The target is a carboxypeptidase regulatory-like domain-containing protein from Streptomyces, possibly a single domain of it. The site combines a largely nonpolar stretch around F66, P68, Q69 and L70, a basic group of R26, K42 and R44, and a region formed by D18, L20 and the loop from V92 to V95.

Target sequence: MADEIGAEALIIRGRVRDSLGVALPRAVVTLSGAGGGRHLVKTRSAEDGGFTVIAPTHGEYLLAAFSPQLGSQSVAVRLDGRPVEVEFHIDVPGVPGVVPET

The binder is an antibody Fv, starting from: VH: QVQLQQSGPRLVRPSQTLSLTCAISGDSISNTRSIWSWIRQSPSRGLEWLGRTRLYYRWFNDYAVSVKSRITVNPDTSRNQFTLQLNSVTPEDTALYYCARAAFDSDYNYEGFAYWGQGTLVTVSS VL: QSALTQPASVSGSPGQSITISCTGTSSDVEDFRFLSWYQQHPDKAPKVLLYEVTERRSGVSSRFSGSKSGNTASLTISGLQAEDQADYHCSSFGNHKYIVFGGGTKLTVL

A model of the two together, with the target as the first chain:
Amino acid sequence: MADEIGAEALIIRGRVRDSLGVALPRAVVTLSGAGGGRHLVKTRSAEDGGFTVIAPTHGEYLLAAFSPQLGSQSVAVRLDGRPVEVEFHIDVPGVPGVVPET
Amino acid sequence: QVQLQQSGPRLVRPSQTLSLTCAISGDSISNTRSIWSWIRQSPSRGLEWLGRTRLYYRWFNDYAVSVKSRITVNPDTSRNQFTLQLNSVTPEDTALYYCARAAFDSDYNYEGFAYWGQGTLVTVSS
Amino acid sequence: QSALTQPASVSGSPGQSITISCTGTSSDVEDFRFLSWYQQHPDKAPKVLLYEVTERRSGVSSRFSGSKSGNTASLTISGLQAEDQADYHCSSFGNHKYIVFGGGTKLTVL
């Protein structure tokens, strides 16, 4: 029971989409230390683009998503006692990104 | 069944432009799950990916660094085909040229190059 | 630079199992999630055998299998047959969207 609360503190979750908001399934999502380098955790996005990564400890990380169609995007992530949500919007060159509607 | 049929000249003079065509049947060039590539093969360099075109909201091209300054890959939606144009060729461009289709299946698994044209041996020589 | 290294040649006798390696030489190919294997007979276009490291293309014999360990992917051919004599190529993404081929491996069936 208490272990579920502790485990959520190390969770990074979100979705991989293109810059127009379309989900990118089976994208490769990797977690590395803040300076990059070796991948500590690797996973694939689901059919709806969703992913979950559990970090080994609190700290600073580099999270990256890669799509064979479009390429990659990286973001810095800090885990300091709360789960983090990250939304990837991998750029579709020359097309404006999706602006959220009401 | 997807088929790729190549055409184009087999002999090109140095400094000229190499142009090849890949006609598609059994798929649409506008299929957004398909990626259309040119790949060449020589004894000294093996298989070498040159570039691709694909439709993702609009047409996008990616080219290998080694040829980026000389290459163009153009889709032709009206004829359901795509072309390779390689400018300023030298004898080092002598190779067997292939067009190929990489695709995502219905579950979005990346299948690699599952379909290839028959190949065109292009000789660059005086 | 080629990020994928293959042995130039391998050989085996009918009925044996052989393994062809494909080693990533840069960090961007260490993952191998999109690694594919191709068989090429003389005067023919390459034919995809495996994609995403382990997945067999429909119609490809279960004698062909793929695996990876660290920065090396492997194609294993069990029950070697004369028709397996061909060139074998691995391929993956080199820098997120560029395609890289290994140098190719000539398999001789003795």

Binder residues carry H: for the heavy chain or L: for the light, and target residues have no prefix. Numbering is sequential along each chain, not by an antibody scheme. All structures and binding outcomes here come from a prediction model, and none is measured.

## Round 1: L:E30→W

Relative to the starting design, L:E30→W makes the predicted interaction neither stronger nor weaker. Neither side chain holds a lasting contact from this CDR-L1 position. Elsewhere, H:R58 loses its hydrogen bond to the P93 backbone. The mutation is not kept.

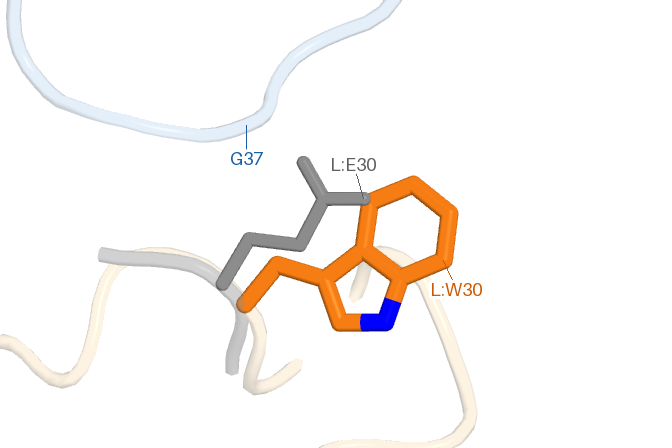
L:E30→W near G37, with the old binder laid onto the new pose, the old side chain gray, the new one orange and the target blue. Each close-up shows one of several predicted models, with close polar atoms joined by dashes; only those that persist from model to model count as bonds in the text.

## Round 2: H:Y57→F + L:D31→G

The H:Y57→F + L:D31→G variant seems, in the model, to bind far less strongly than the start. Beforehand, H:Y57 rests against L20 and L:D31 forms a salt bridge with K42. The variant cannot be placed reliably and is dropped. Losing the charge pair is a plausible cause, but the two mutations are not separated.

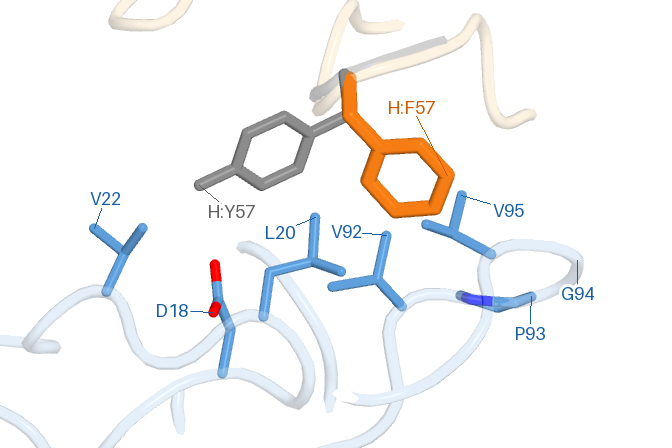
H:Y57→F laid onto the earlier pose, with D18, L20, V22 and V92 to V95.

## Round 3: H:Y56→T

For H:Y56→T, computed binding is far weaker. This CDR-H2 tyrosine hydrogen-bonds to D18 and lies against D18, Q69, L70 and V92. With threonine, no trustworthy pose emerges. It also has a hydroxyl, but is probably too short to span these separate parts of the target. Tyrosine stays.

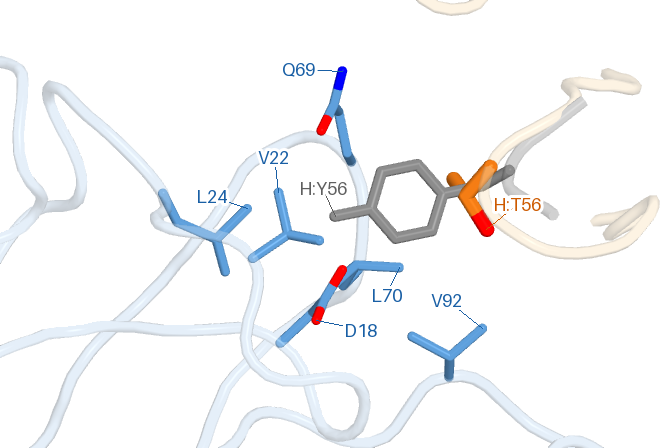
H:Y56→T laid onto the earlier pose, among D18, Q69, L70 and V92.

## Round 4: H:F104→L + H:D107→S

After H:F104→L + H:D107→S, predicted affinity is higher. In CDR-H3, leucine keeps the phenylalanine's contact with Q69 but gives up P68, while H:107 only grazes R26 before and after. Elsewhere, H:F60 gains packing against L70 and L:F34 against R44. The interface may be settling differently, though neither mutation can be credited alone. Both are carried forward.

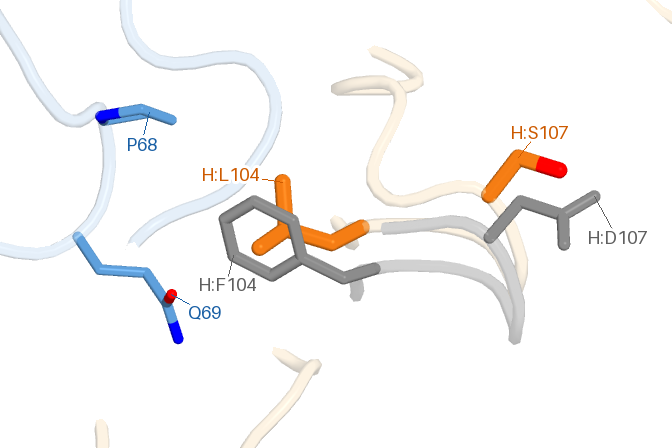
H:F104→L + H:D107→S, shown with P68 and Q69.

## Round 5: H:R54→F

Checked in silico, H:R54→F looks like an upgrade. The CDR-H2 arginine hydrogen-bonds to the Q69 backbone, whereas phenylalanine packs against that residue. H:R52 now bonds to the Q69 backbone, and H:I35 also comes into contact with Q69. The likely benefit is added packing while a neighbour takes over the polar role. The mutation joins the best design so far.

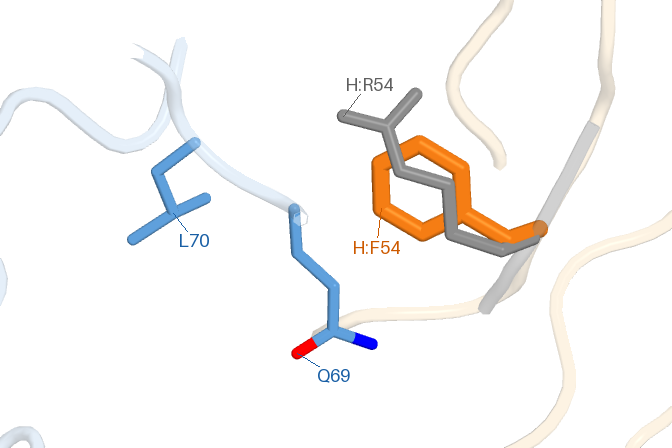
H:R54→F beside Q69 and L70.

## Round 6: H:F60→L

Modelled affinity after H:F60→L is improved. In CDR-H2, the phenylalanine touches V92 and P93, while leucine retains only P93, and the contact between H:I35 and Q69 disappears. These losses do not explain the gain. Leucine is carried forward.

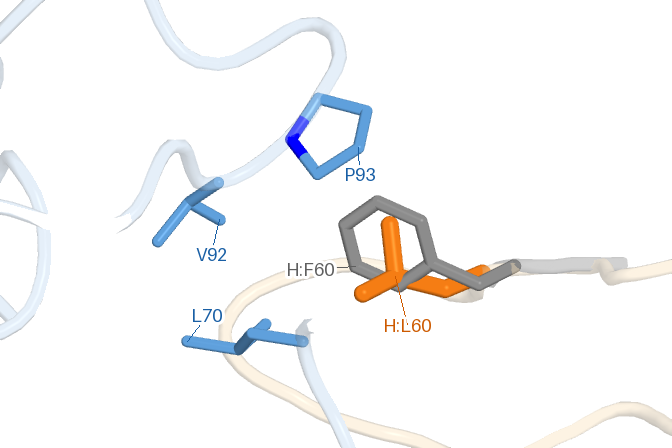
H:F60→L with L70, V92 and P93.

## Round 7: H:S107→T

Relative to the best design so far, H:S107→T leaves the predicted interaction about as strong. Both residues merely brush R26, so the extra methyl group probably has little to engage. Serine stays.

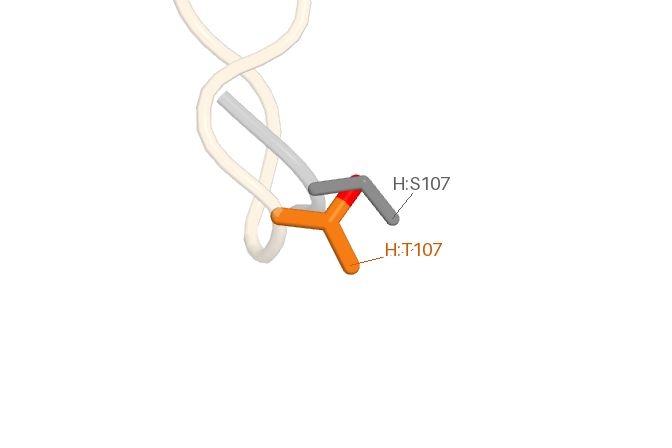
H:S107→T, with no target residue near enough to draw.

## Round 8: H:L60→W + L:F34→E

The H:L60→W + L:F34→E variant is predicted to bind less strongly than the best design so far. Tryptophan keeps P93 and adds V92. In CDR-L1, L:F34 lies across V28, R44, F66 and P68, whereas glutamate packs only against P68 and forms a salt bridge with R44, which L:E52 loses. H:I35 also regains Q69, and the H:R58 hydrogen bond moves from the backbone of P93 to that of G94.

Giving up broad aromatic packing merely to swap salt bridges looks costly, although the bulky tryptophan may share the blame. Neither is kept.

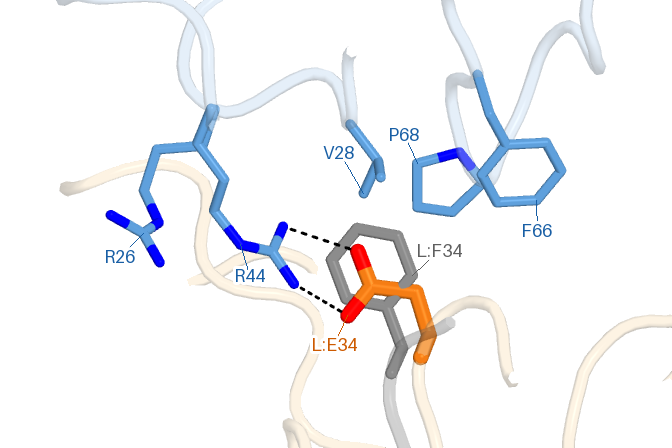
L:F34→E among R26, V28, R44, F66 and P68.

## Round 9: H:R58→Y

Computed binding for H:R58→Y is weaker. The CDR-H2 arginine hydrogen-bonds to the P93 backbone and lies along G94 and V95. Tyrosine bonds to the backbones of V92 and P93 and packs from V92 to G94. The contacts offer no clear explanation, though losing V95 or the positive charge may matter. Arginine stays.

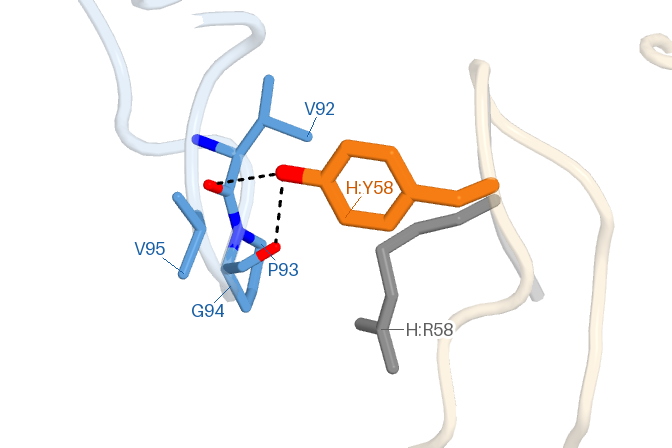
H:R58→Y beside V92, P93, G94 and V95.

## Round 10: H:Y57→W

After H:Y57→W, expected affinity is about the same. Tyrosine touches only L20, while tryptophan also reaches V22 and V92 and hydrogen-bonds to D18. A wider footprint need not help, perhaps because accommodating the larger ring offsets its gains. The mutation is not kept.

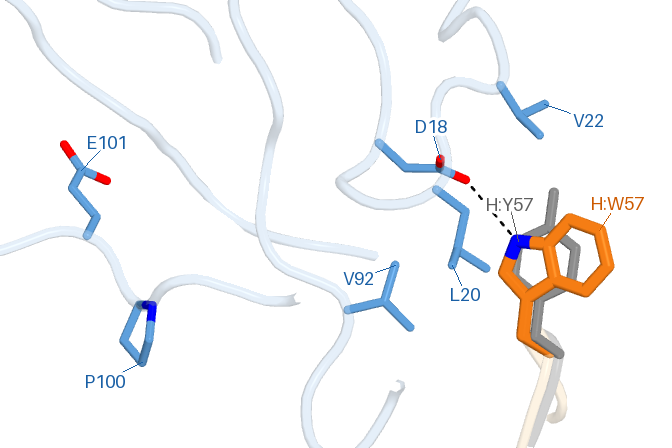
H:Y57→W with D18, L20, V22 and V92.

## Round 11: L:E52→D + L:K97→R

In silico, L:E52→D + L:K97→R looks like a wash. In CDR-L2, aspartate preserves the R44 salt bridge and adds one to R26. In CDR-L3, arginine keeps the lysine's packing against L70 and G71 and adds a hydrogen bond to the L70 backbone. Both conserve charge and may simply fill the same roles. Neither is carried forward.

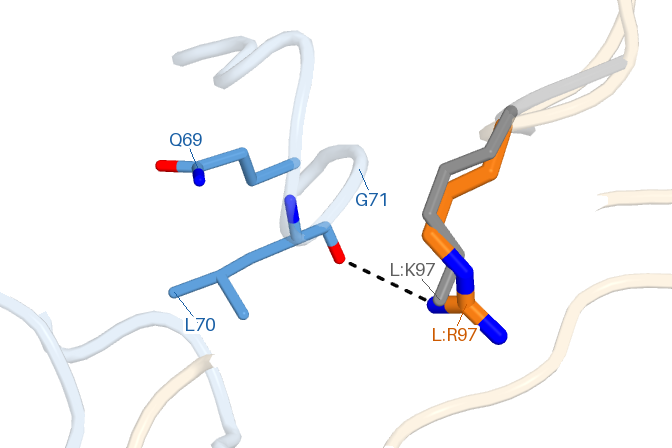
L:K97→R beside Q69, L70 and G71.

## Round 12: H:Y110→F + L:S27→A

Predicted affinity after H:Y110→F + L:S27→A is essentially unchanged. Either CDR-H3 ring sits against P68, suggesting that the hydroxyl is dispensable. L:S27 has no stable partner, and alanine picks up a contact with G37. The best design so far stands.

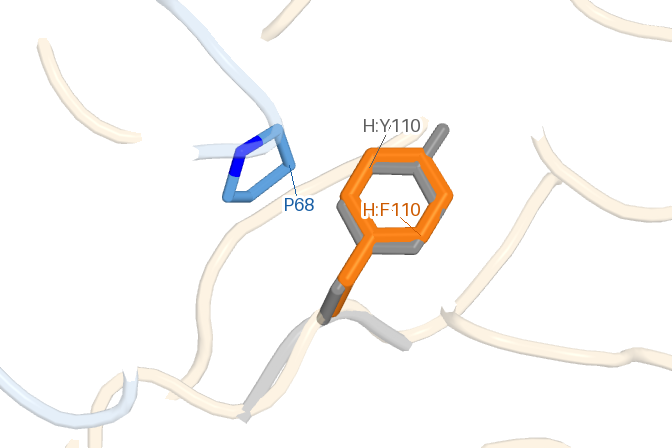
H:Y110→F next to P68.

## Round 13: H:R58→A + L:D31→H

Relative to the best design so far, H:R58→A + L:D31→H makes the modelled interaction weaker. Alanine loses the arginine's P93 hydrogen bond and its packing along the loop, only skimming V95. L:D31 by now packs against and hydrogen-bonds to target H39, and holds K42 through a salt bridge and a backbone hydrogen bond. Histidine hardly reaches K42. Either loss could account for the result, and both mutations are dropped.

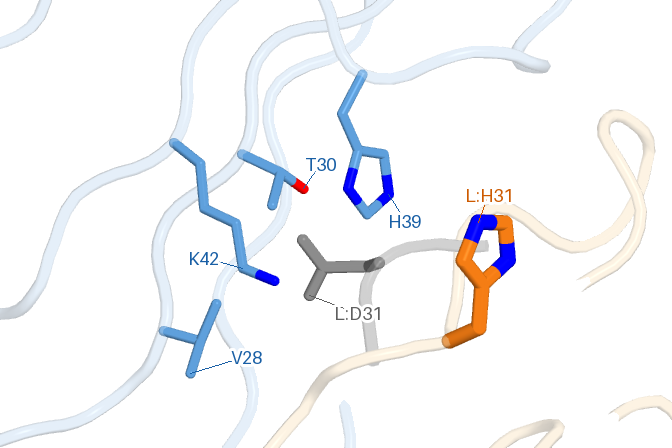
L:D31→H with target V28, T30, H39 and K42.

## Round 14: H:T32→A

The H:T32→A variant seems, by prediction, to bind about as strongly as the best design so far. This CDR-H1 residue hydrogen-bonds to Q69 through its own backbone, as alanine also does, so the side chain probably matters little. Threonine stays.

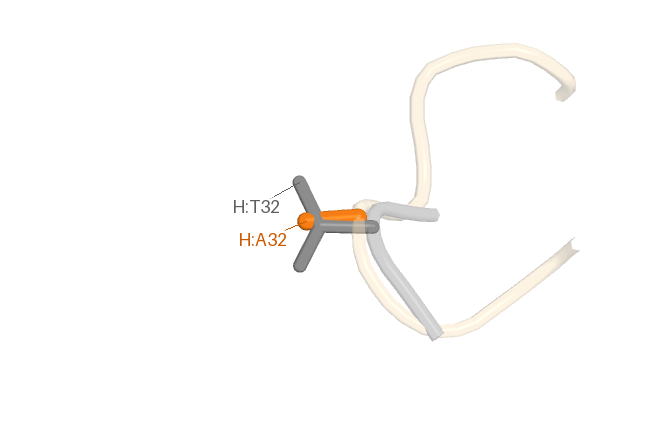
H:T32→A, with no target residue within drawing range.

## Round 15: H:Y56→E + L:F32→L

For H:Y56→E + L:F32→L, computed binding is far weaker. The variant has no dependable pose. L:F32 makes only glancing contact with K42 beforehand, whereas H:Y56 spans D18, Q69, L70 and V92. Glutamate removes that ring and would bring a negative charge near D18. Together with round 3, this points to H:56, although a contribution from L:32 cannot be excluded. Neither mutation is kept.

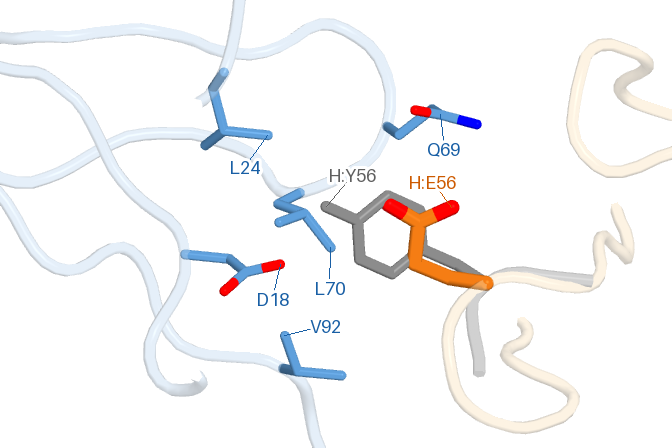
H:Y56→E laid onto the earlier pose, among D18, L24, Q69, L70 and V92.

## The best design and what the target wants

The best design overall comes from round 6 and carries H:R54→F + H:F60→L + H:F104→L + H:D107→S. It is predicted to bind far better than the start, with a confidently modelled interface.

Final sequence: VH: QVQLQQSGPRLVRPSQTLSLTCAISGDSISNTRSIWSWIRQSPSRGLEWLGRTFLYYRWLNDYAVSVKSRITVNPDTSRNQFTLQLNSVTPEDTALYYCARAALDSSYNYEGFAYWGQGTLVTVSS VL: QSALTQPASVSGSPGQSITISCTGTSSDVEDFRFLSWYQQHPDKAPKVLLYEVTERRSGVSSRFSGSKSGNTASLTISGLQAEDQADYHCSSFGNHKYIVFGGGTKLTVL

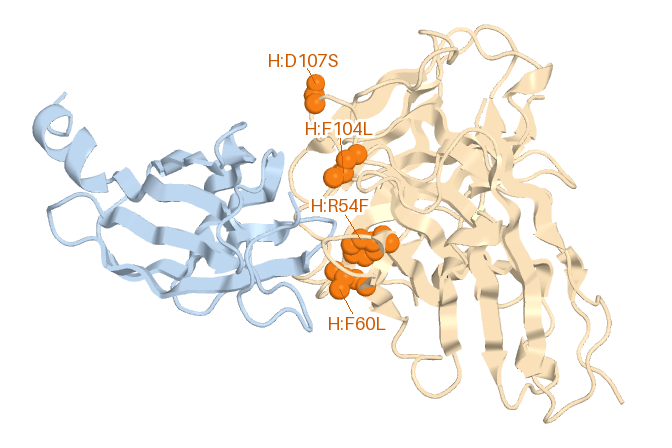
The whole final complex, with the target pale blue, the binder pale orange and side chains that differ from the start as orange spheres.

The predictions favor an interface anchored by CDR-H2. They most clearly want tyrosine at H:56, offering a ring to L70 and V92 and a hydrogen bond to D18. They also favor phenylalanine at H:54 against Q69, with H:R52 bonding to the nearby backbone, arginine at H:58 along P93 to V95, and leucine over phenylalanine at H:60. In CDR-H3, H:L104 and H:S107 are supported as a pair, and either tyrosine or phenylalanine at H:110 appears to suit P68.

On the light chain, where the evidence at contact positions comes from paired mutations, the predictions favor aspartate at L:31 facing K42 and an aromatic ring at L:34 over V28, F66 and P68. Either acid at L:52 appears to serve for R44, and either lysine or arginine at L:97 for L70 and G71.

They argue against a short or acidic residue at H:56, replacing H:R58, removing the acid at L:31 or putting one at L:34. Nor do they reward bulk for its own sake: a larger side chain can touch more of this target with no gain in predicted binding.